# Side-chain replacements in a nanobody against a RelE/StbE toxin

The target is a RelE/StbE family addiction module toxin from Parabacteroides.

Target sequence: MQINWSRKALLQLDIIINQCVDLFGERIAIRFYRQLSDYEKRLSKNPLLGPPEPLLQNRKRNYRGLIIHDHFKLIYYITNKGIIQIADMWDTRREPAKLAKRIK

Starting nanobody, numbered sequentially along the chain: DVQLQASGGGSVQAGGSLRLSCVASQNGSYIVAFGWYRQVPGSQRERVALIIDRTTTYAGSVEGRFTISRDNAKNSIYLQMNNLKPEDSAVYYCRARDDGEYWGQGTQVTVSS

Predicted complex (target, then binder):
């Protein structure tokens, strides 16, 4: 199934990669990117891999959350055309109410 | 082994621009990350710019002035350097970061006031 990344999700990925380079160095940042790429492939083959996202219940879209690293989660939904839409990349250590504000 | 060749250095007045190029030879595999580094004599090499797939990061001293880019068909990366300052004078090196670590030969950049 095709995967599409929203602009918000891509901007968040840029932020996370830059933070990883600054805190842990480029080798760890590259390893994180490879882990993300592997999860993206797995999600493409199994679109229901992430369970329904509890913080985004009662939304027009059925959001799902897939943990791709210790505390990073892909927030996504499946469109009526069968496309996986990555809506956000979320750090689960942040206050949960902030996720609800970022996603409609 | 991947061999890297940096080029495009030279002398320029402050405020000027240069474009560095780096070509990776003899590797058909996708290289996930490339970087540009610089060194003045007597100092350690410092990272100037890094590109991981499409995500770029810059040293604070060059942000807004330098742009890293890549051409995946040619296994090549570029560094567009605008508004150059004398403190940007250094030998510039490119690096391919994949399962191995590969360095290019340096290219001298000299910025005069």
């Amino acid at each position: 199934m095709q995967i599409n990344w929203s602009r918000k999700a891509l901007l968040q990925l840029d932020i996370i990669i830059n933070q990883c380079v600054d805190l842990f160095g480029e080798r760890i940042a590259i390893r994180f990117y490879r882990q993300l790429s592997d999860y993206e492939k797995r999600l493409s083959k199994n679109p229901l891999l992430g369970p329904p996202e509890p913080l985004l219940q009662n939304r027009k879209r059925n959001y799902r959350g897939l943990i791709i690293h210790d505390h990073f989660k892909l927030i996504y939904y499946i469109t009526n055309k069968g496309i996986i839409q990555i809506a956000d990349m979320w750090d689960t250590r942040r206050e949960p109410a902030k996720l609800a504000k970022r996603i409609k | 082994d991947v061999q890297l060749q940096a080029s495009g250095g030279g002398s320029v007045q402050a405020g000027g621009s240069l474009r560095l190029s780096c070509v990776a030879s003899q590797n058909g595999s996708y290289i996930v990350a490339f970087g540009w580094y610089r060194q003045v004599p007597g100092s350690q090499r410092e990272r100037v710019a890094l590109i991981i797939d499409r995500t770029t990061t810059y040293a604070g001293s060059v942000e807004g002035r330098f742009t890293i880019s890549r051409d995946n068909a040619k296994n090549s990366i570029y560094l567009q350097m605008n508004n150059l300052k004398p403190e940007d004078s250094a030998v510039y090196y490119c690096r391919a970061r994949d399962d191995g670590e590969y360095w290019g030969q340096g290219t001298q950049v000299t910025v005069s006031s």

All structures and binding outcomes here are computed predictions, not laboratory measurements.

## Step 1

Q: What do V32->Q and R54->P do to the starting nanobody?

A: Predicted binding is far weaker, so the starting design remains the running best. V32 in CDR1 originally rests against target Y33, while R54 in CDR2 grazes target L10. The variant cannot be placed reliably. A polar group beside the aromatic ring or a proline constraining the loop could be responsible.

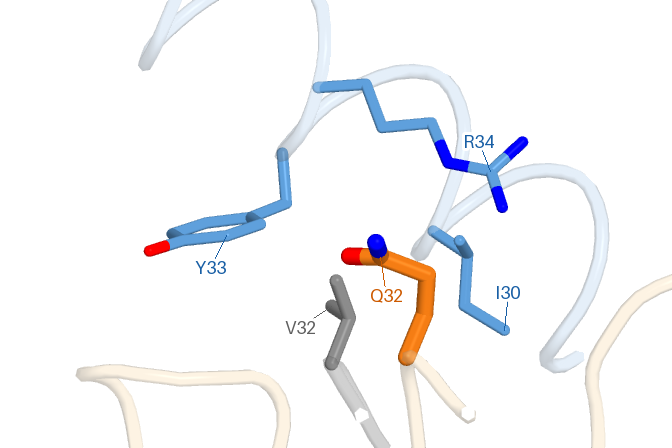
V32->Q near target I30, Y33 and R34, with the old side chain gray, the new one orange and target residues blue. Dashes in these pictures mark polar contacts in a single prediction; a bond that most other predictions lack is treated as absent in the text.

## Step 2

Q: How does the binder fare with D53->T, T56->A and D99->G?

A: It is predicted to bind much worse and is dropped. Beforehand, D53 hydrogen-bonds to target Y33, T56 has a backbone hydrogen bond with target N18, and D99 skims target R34. The new contacts are uncertain, and the effects cannot be separated.

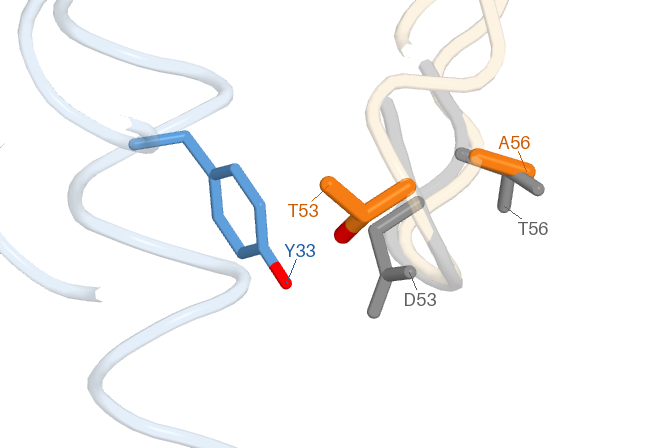
D53->T and T56->A laid onto the earlier pose, with target Y33.

## Step 3

Q: What follows from T56->I and R97->G in the binder?

A: Predicted binding is about the same, and the running best stays. I56 only brushes target N18, losing the backbone hydrogen bond. G97 gives up a salt bridge to target E26 and most contact with target I30. These interactions seem dispensable here, perhaps because binder R47 and R95 also pair with that glutamate.

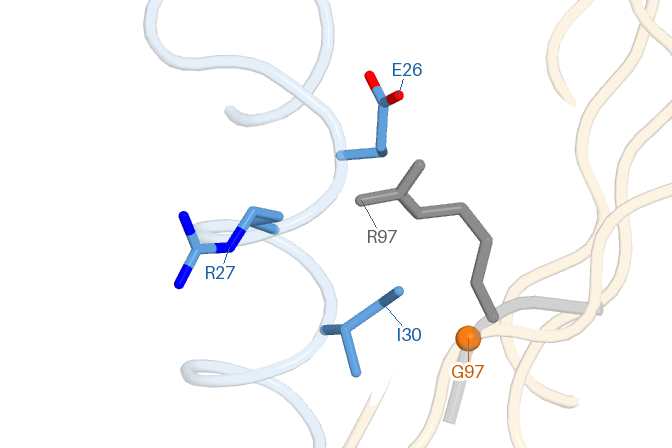
R97->G with target E26, R27 and I30.

## Step 4

Q: What happens when the binder takes L50->D and T57->N?

A: The pair is predicted to destabilize the complex greatly and is discarded. L50 lies against target E26, while T57 hydrogen-bonds to target N18 and touches target V21. No dependable pose emerges afterward, but an aspartate beside the target's glutamate would plausibly be repelled.

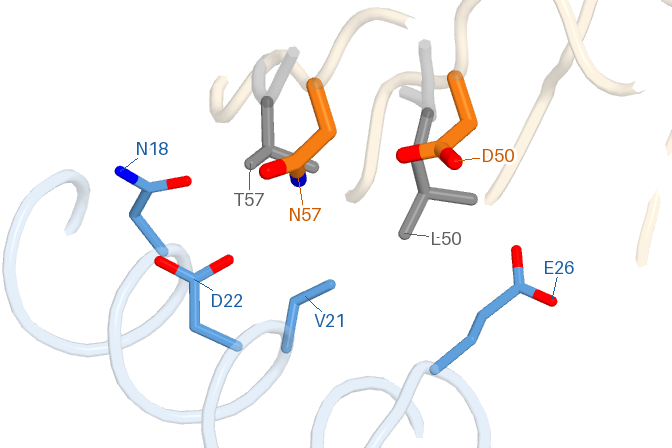
T57->N and L50->D with target N18, V21, D22 and E26.

## Step 5

Q: How do D98->F and D99->H in CDR3 affect the complex?

A: The variant is predicted to bind far more weakly and is not kept. D98 forms a salt bridge with target R34, which D99 lightly touches. Removing both acids may leave that arginine without a partner, though the new arrangement is unresolved.

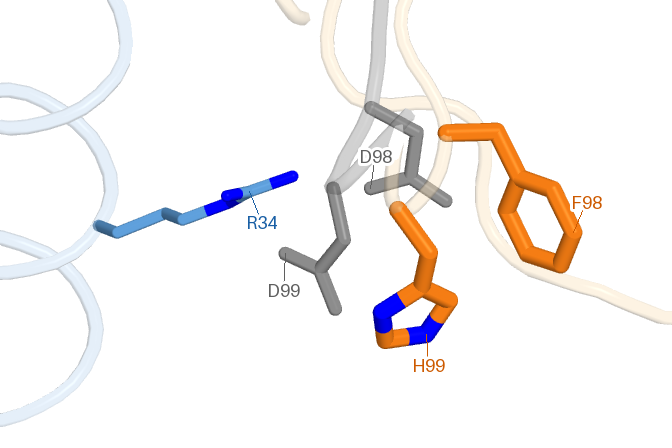
D98->F and D99->H overlaid on the earlier pose, beside target R34.

## Step 6

Q: What comes of binder replacements T55->A, T57->D and D99->R?

A: Predicted binding is much weaker, leaving the running best unchanged. Alanine cannot reproduce T55's side-chain hydrogen bond to target D14 and offers target I17 less surface. Position 57 turns negative near target D22, and position 99 positive near target R34. Without a reliable pose, these remain possible causes only.

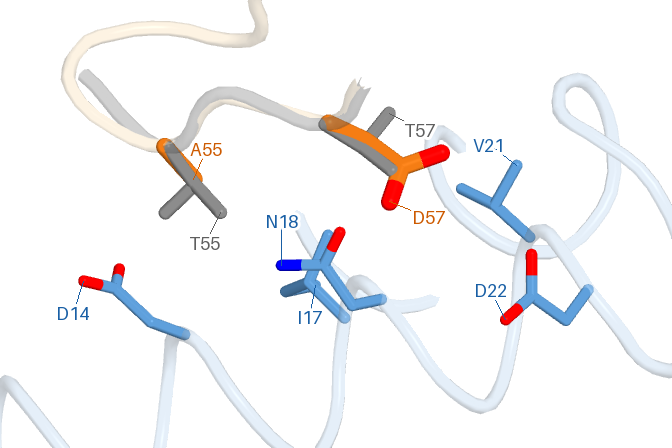
T55->A and T57->D on the earlier pose, with target D14, I17, N18, V21 and D22.

## Step 7

Q: How does the nanobody respond to F34->I and D53->R?

A: It is predicted to bind far worse, and neither replacement stays. F34 has no lasting target contact and may instead support the nanobody's fold. Arginine is longer than D53 and opposite in charge, so it might upset the contact with target Y33. The variant's placement is uncertain.

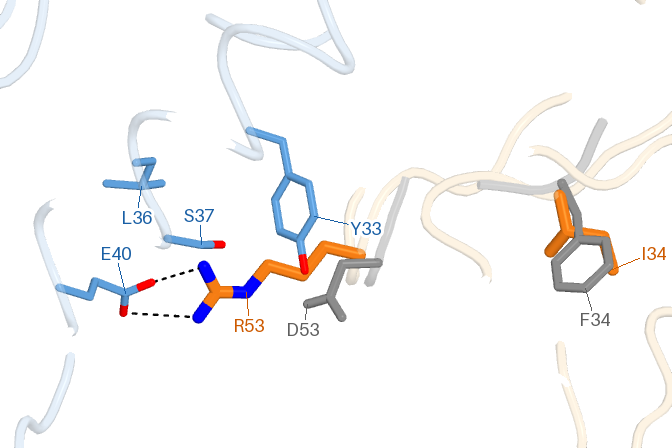
D53->R and F34->I with target Y33, L36, S37 and E40.

## Step 8

Q: What is the effect of V32->I, L50->A and D98->G on the binder?

A: The set is predicted to destabilize the complex severely and is rejected. The original residues meet target Y33, E26 and R34, respectively, and the new contacts cannot be assigned. Shrinking L50 and removing D98's charge may cost packing and a salt bridge.

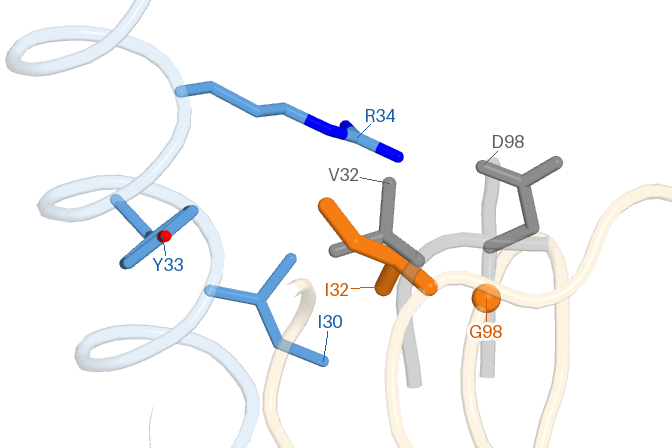
V32->I and D98->G with target I30, Y33 and R34.

## Step 9

Q: What do L50->P and T55->Y in CDR2 do?

A: Much weaker binding is predicted, so the running best holds. No trustworthy pose is found. Proline could distort the strand facing target E26, and tyrosine may be too large for threonine's place against target D14 and I17.

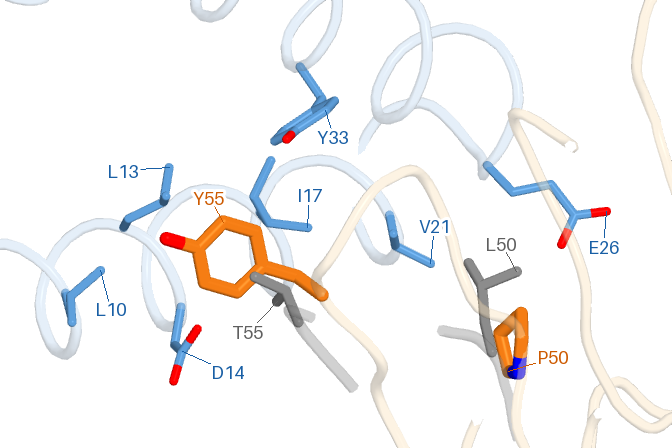
T55->Y and L50->P laid onto the earlier pose, with target residues including D14, I17 and E26.

## Step 10

Q: How does the binder fare with T57->D and R97->Q?

A: It is predicted to bind better and becomes the running best. D57 still touches target V21, but loses the hydrogen bond to target N18 and sits near the like-charged target D22. Q97 stays against target I30 without the salt bridge to target E26. These contacts do not explain the gain.

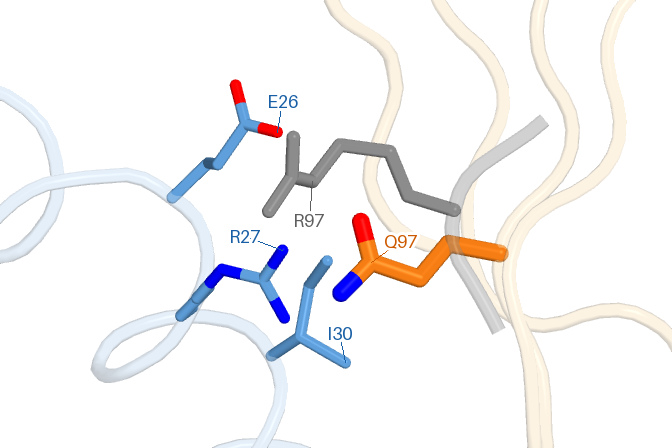
R97->Q with target E26, R27 and I30.

## Step 11

Q: What happens with binder replacements D53->E, T55->S and D99->E?

A: Predicted binding is far weaker, and the step 10 design stays. Both acids lengthen, including the one bonded to target Y33, and position 55 loses a methyl group near target D14 and I17. The new geometry is unclear, but since the functional groups are preserved, shape probably matters.

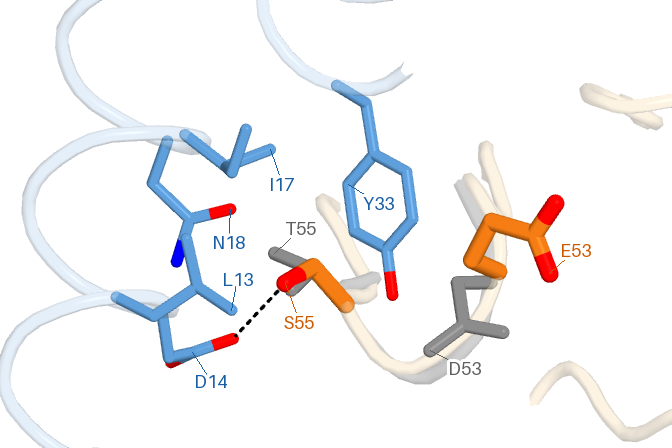
T55->S and D53->E with target L13, D14, I17, N18 and Y33.

## Step 12

Q: What follows from I52->T, R54->H and D98->G in the binder?

A: This variant is predicted to bind much more weakly and is set aside. In the running best, I52 nestles among target I17, A29, I30 and Y33, R54 engages target L10 and D14, and D98 has a backbone hydrogen bond with target R34. The variant has no clear pose. A small polar residue at 52 may suit that hydrophobic patch poorly.

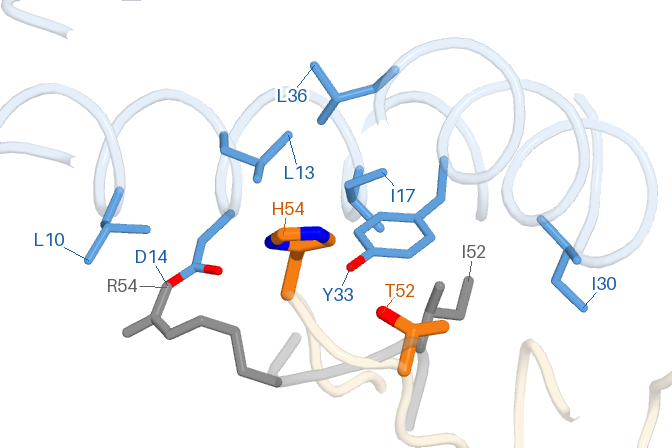
R54->H and I52->T on the earlier pose, with target residues including L10, D14, I17, I30 and Y33.

## Step 13

Q: How does the nanobody respond to L50->R, D53->L and D57->T?

A: It is predicted to bind far worse, so nothing carries forward. R50 gains a salt bridge to target E26, L53 trades a hydrogen bond to target Y33 for wider packing with target L13, D14, I17 and Y33, and T57 has no stable contact.

The binder also shifts. Its Y30 and V32 gain contacts, but A33 leaves target I30, I52 leaves target A29, and Y37 loses its hydrogen bond to target E26. The displacement may cost more than the new contacts supply.

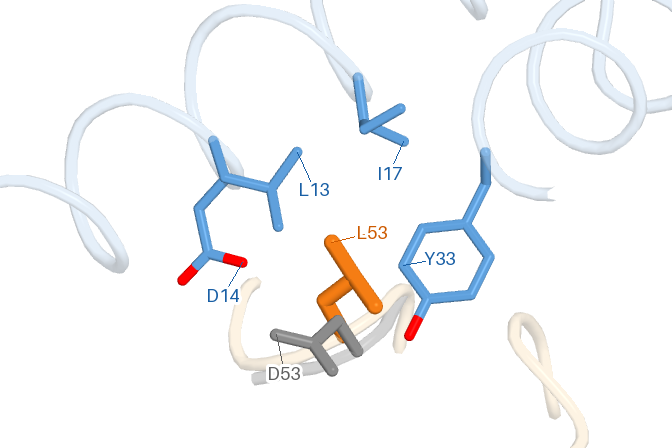
D53->L with target L13, D14, I17 and Y33, the old binder laid onto the new pose.

## Step 14

Q: What do I52->F, D53->P and D57->T in CDR2 do?

A: Together they are predicted to stabilize the complex, giving a new running best. F52 meets target I17, A29, I30 and Y33 as isoleucine does, perhaps filling the patch more fully. P53 loses the hydrogen bond to target Y33 but stays against it and may stiffen the loop. T57 regains its hydrogen bond to target N18 and removes the charge near target D22.

Elsewhere, binder V32, Y37 and R54 gain packing with target R34, E26 and W5, respectively, while binder L50 leaves target V21. No single replacement can be credited.

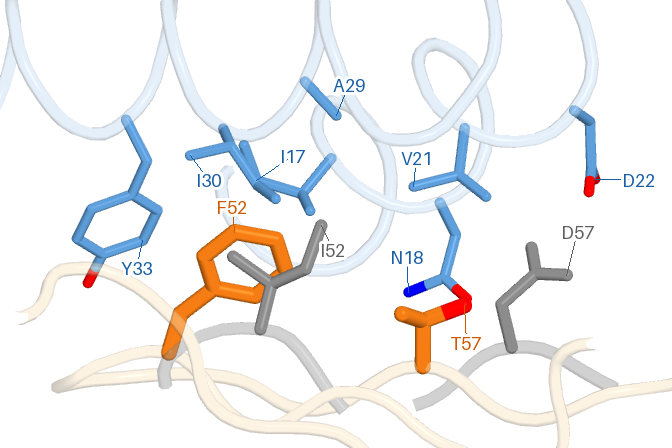
I52->F and D57->T with target residues including I17, N18, D22, I30 and Y33.

## Step 15

Q: What comes of T55->R, R95->I and D99->S in the binder?

A: Predicted binding is much weaker, and the step 14 design remains. There, R95 and D99 form salt bridges with target E26 and R34, which neutral replacements cannot do. Arginine may also crowd T55's site at target D14 and I17, although the variant cannot be positioned with confidence.

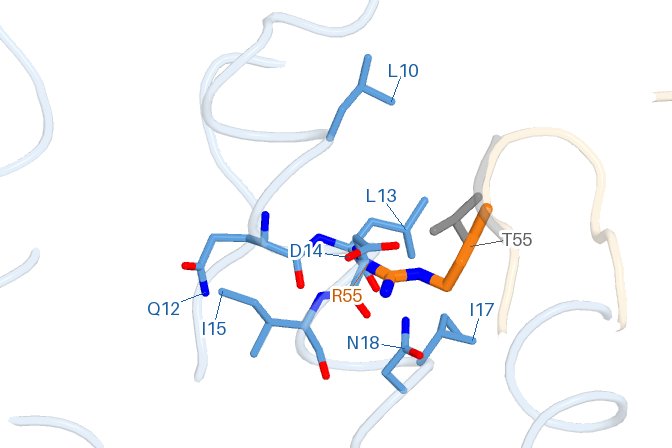
T55->R overlaid on the earlier pose, with target residues including L13, D14, I17 and N18.

## Step 16

Q: How do binder replacements F52->A and R95->G affect the complex?

A: They are predicted to destabilize it greatly and are dropped. Alanine removes the ring lying on target I17, A29, I30 and Y33, and glycine removes a charged partner of target E26. With no settled pose, either loss could be responsible.

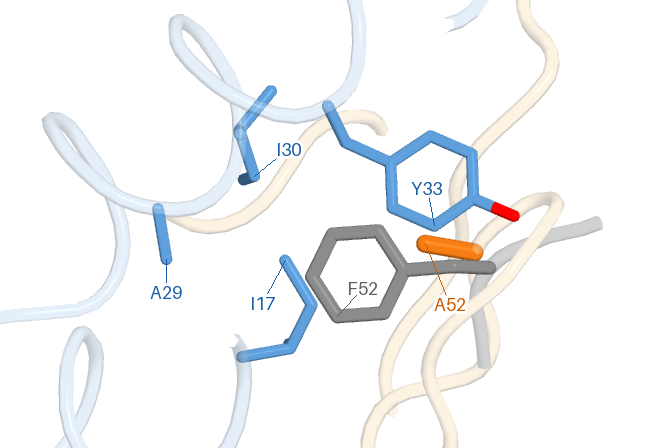
F52->A on the earlier pose, with target I17, A29, I30 and Y33.

## Step 17

Q: What happens when the binder takes V32->I, R54->K and Q97->R?

A: It is predicted to bind more tightly and becomes the running best. I32 keeps valine's contacts with target Y33 and R34, using a slightly larger side chain. K54, like the arginine before it, lies along target W5, L10 and L13, has a backbone hydrogen bond with target Y33, and pairs with target E40.

R97 stays against target I30 and restores its salt bridge to target E26, while binder R95 loses its own. Binder T57 now touches target N18 without hydrogen bonding. Subtle changes in fit may explain the gain, but none is isolated.

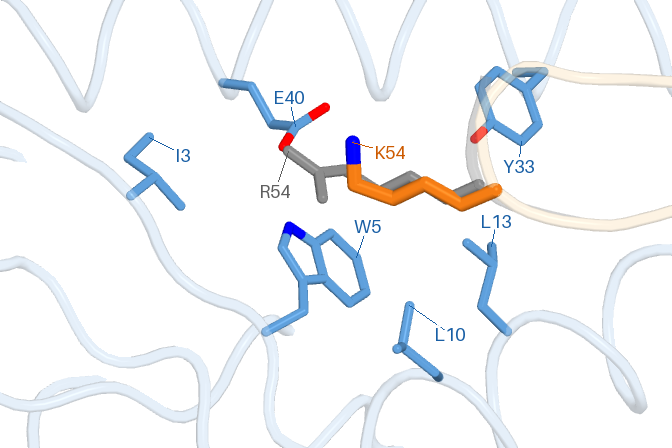
R54->K with target I3, W5, L10, L13, Y33 and E40.

## Step 18

Q: What is the effect of P53->V, T55->I and Y58->L in CDR2?

A: Far weaker binding is predicted, so the running best stands. Valine lifts proline's backbone restraint beside target Y33, and isoleucine lacks the hydroxyl for bonding to target D14. Y58 only grazes target N18 beforehand. The new contacts are too uncertain to single out a cause.

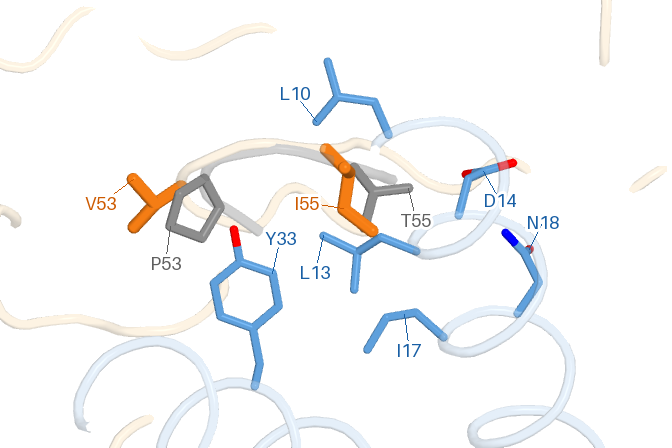
T55->I and P53->V with target residues including D14, I17, N18 and Y33.

## The overall best and what the target wants

The step 17 design is the overall best, with a confidently modelled interface and far stronger predicted binding than the start. It carries V32->I, I52->F, D53->P and R54->K, with positions 57 and 97 back at their original residues.

Final sequence: DVQLQASGGGSVQAGGSLRLSCVASQNGSYIIAFGWYRQVPGSQRERVALIFPKTTTYAGSVEGRFTISRDNAKNSIYLQMNNLKPEDSAVYYCRARDDGEYWGQGTQVTVSS

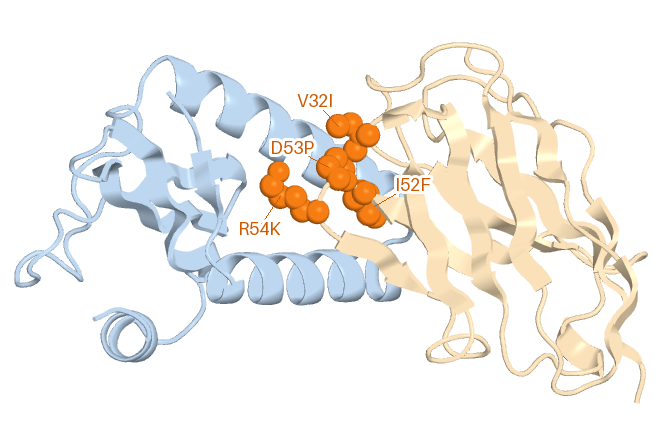
The whole final complex, with the target pale blue, the binder pale orange and side chains that differ from the start as orange spheres.

The predictions favor a hydrophobic center: a large nonpolar side chain at binder position 52 against target I17, A29, I30 and Y33, flanked by binder I32, A33 and P53. Position 54 appears to suit a long, positive side chain that passes target W5, L10 and L13 and pairs with target E40. Threonine is favored at 55, where it bonds to target D14 and touches target I17. Every variant replacing it is predicted to bind far worse, though all carry other changes.

Around target E26, the favored arrangement has binder Y37 for hydrogen bonding, L50 for packing, and positive charge from R47 plus R95 or R97. Binder T56 and T57 meet target N18, and positions 56, 57 and 97 tolerate some change.

The predictions disfavor combinations that shrink position 52, replace L50 or T55, or strip the CDR3 acids near target R34. Because replacements always come in groups, each of these positional preferences is an inference.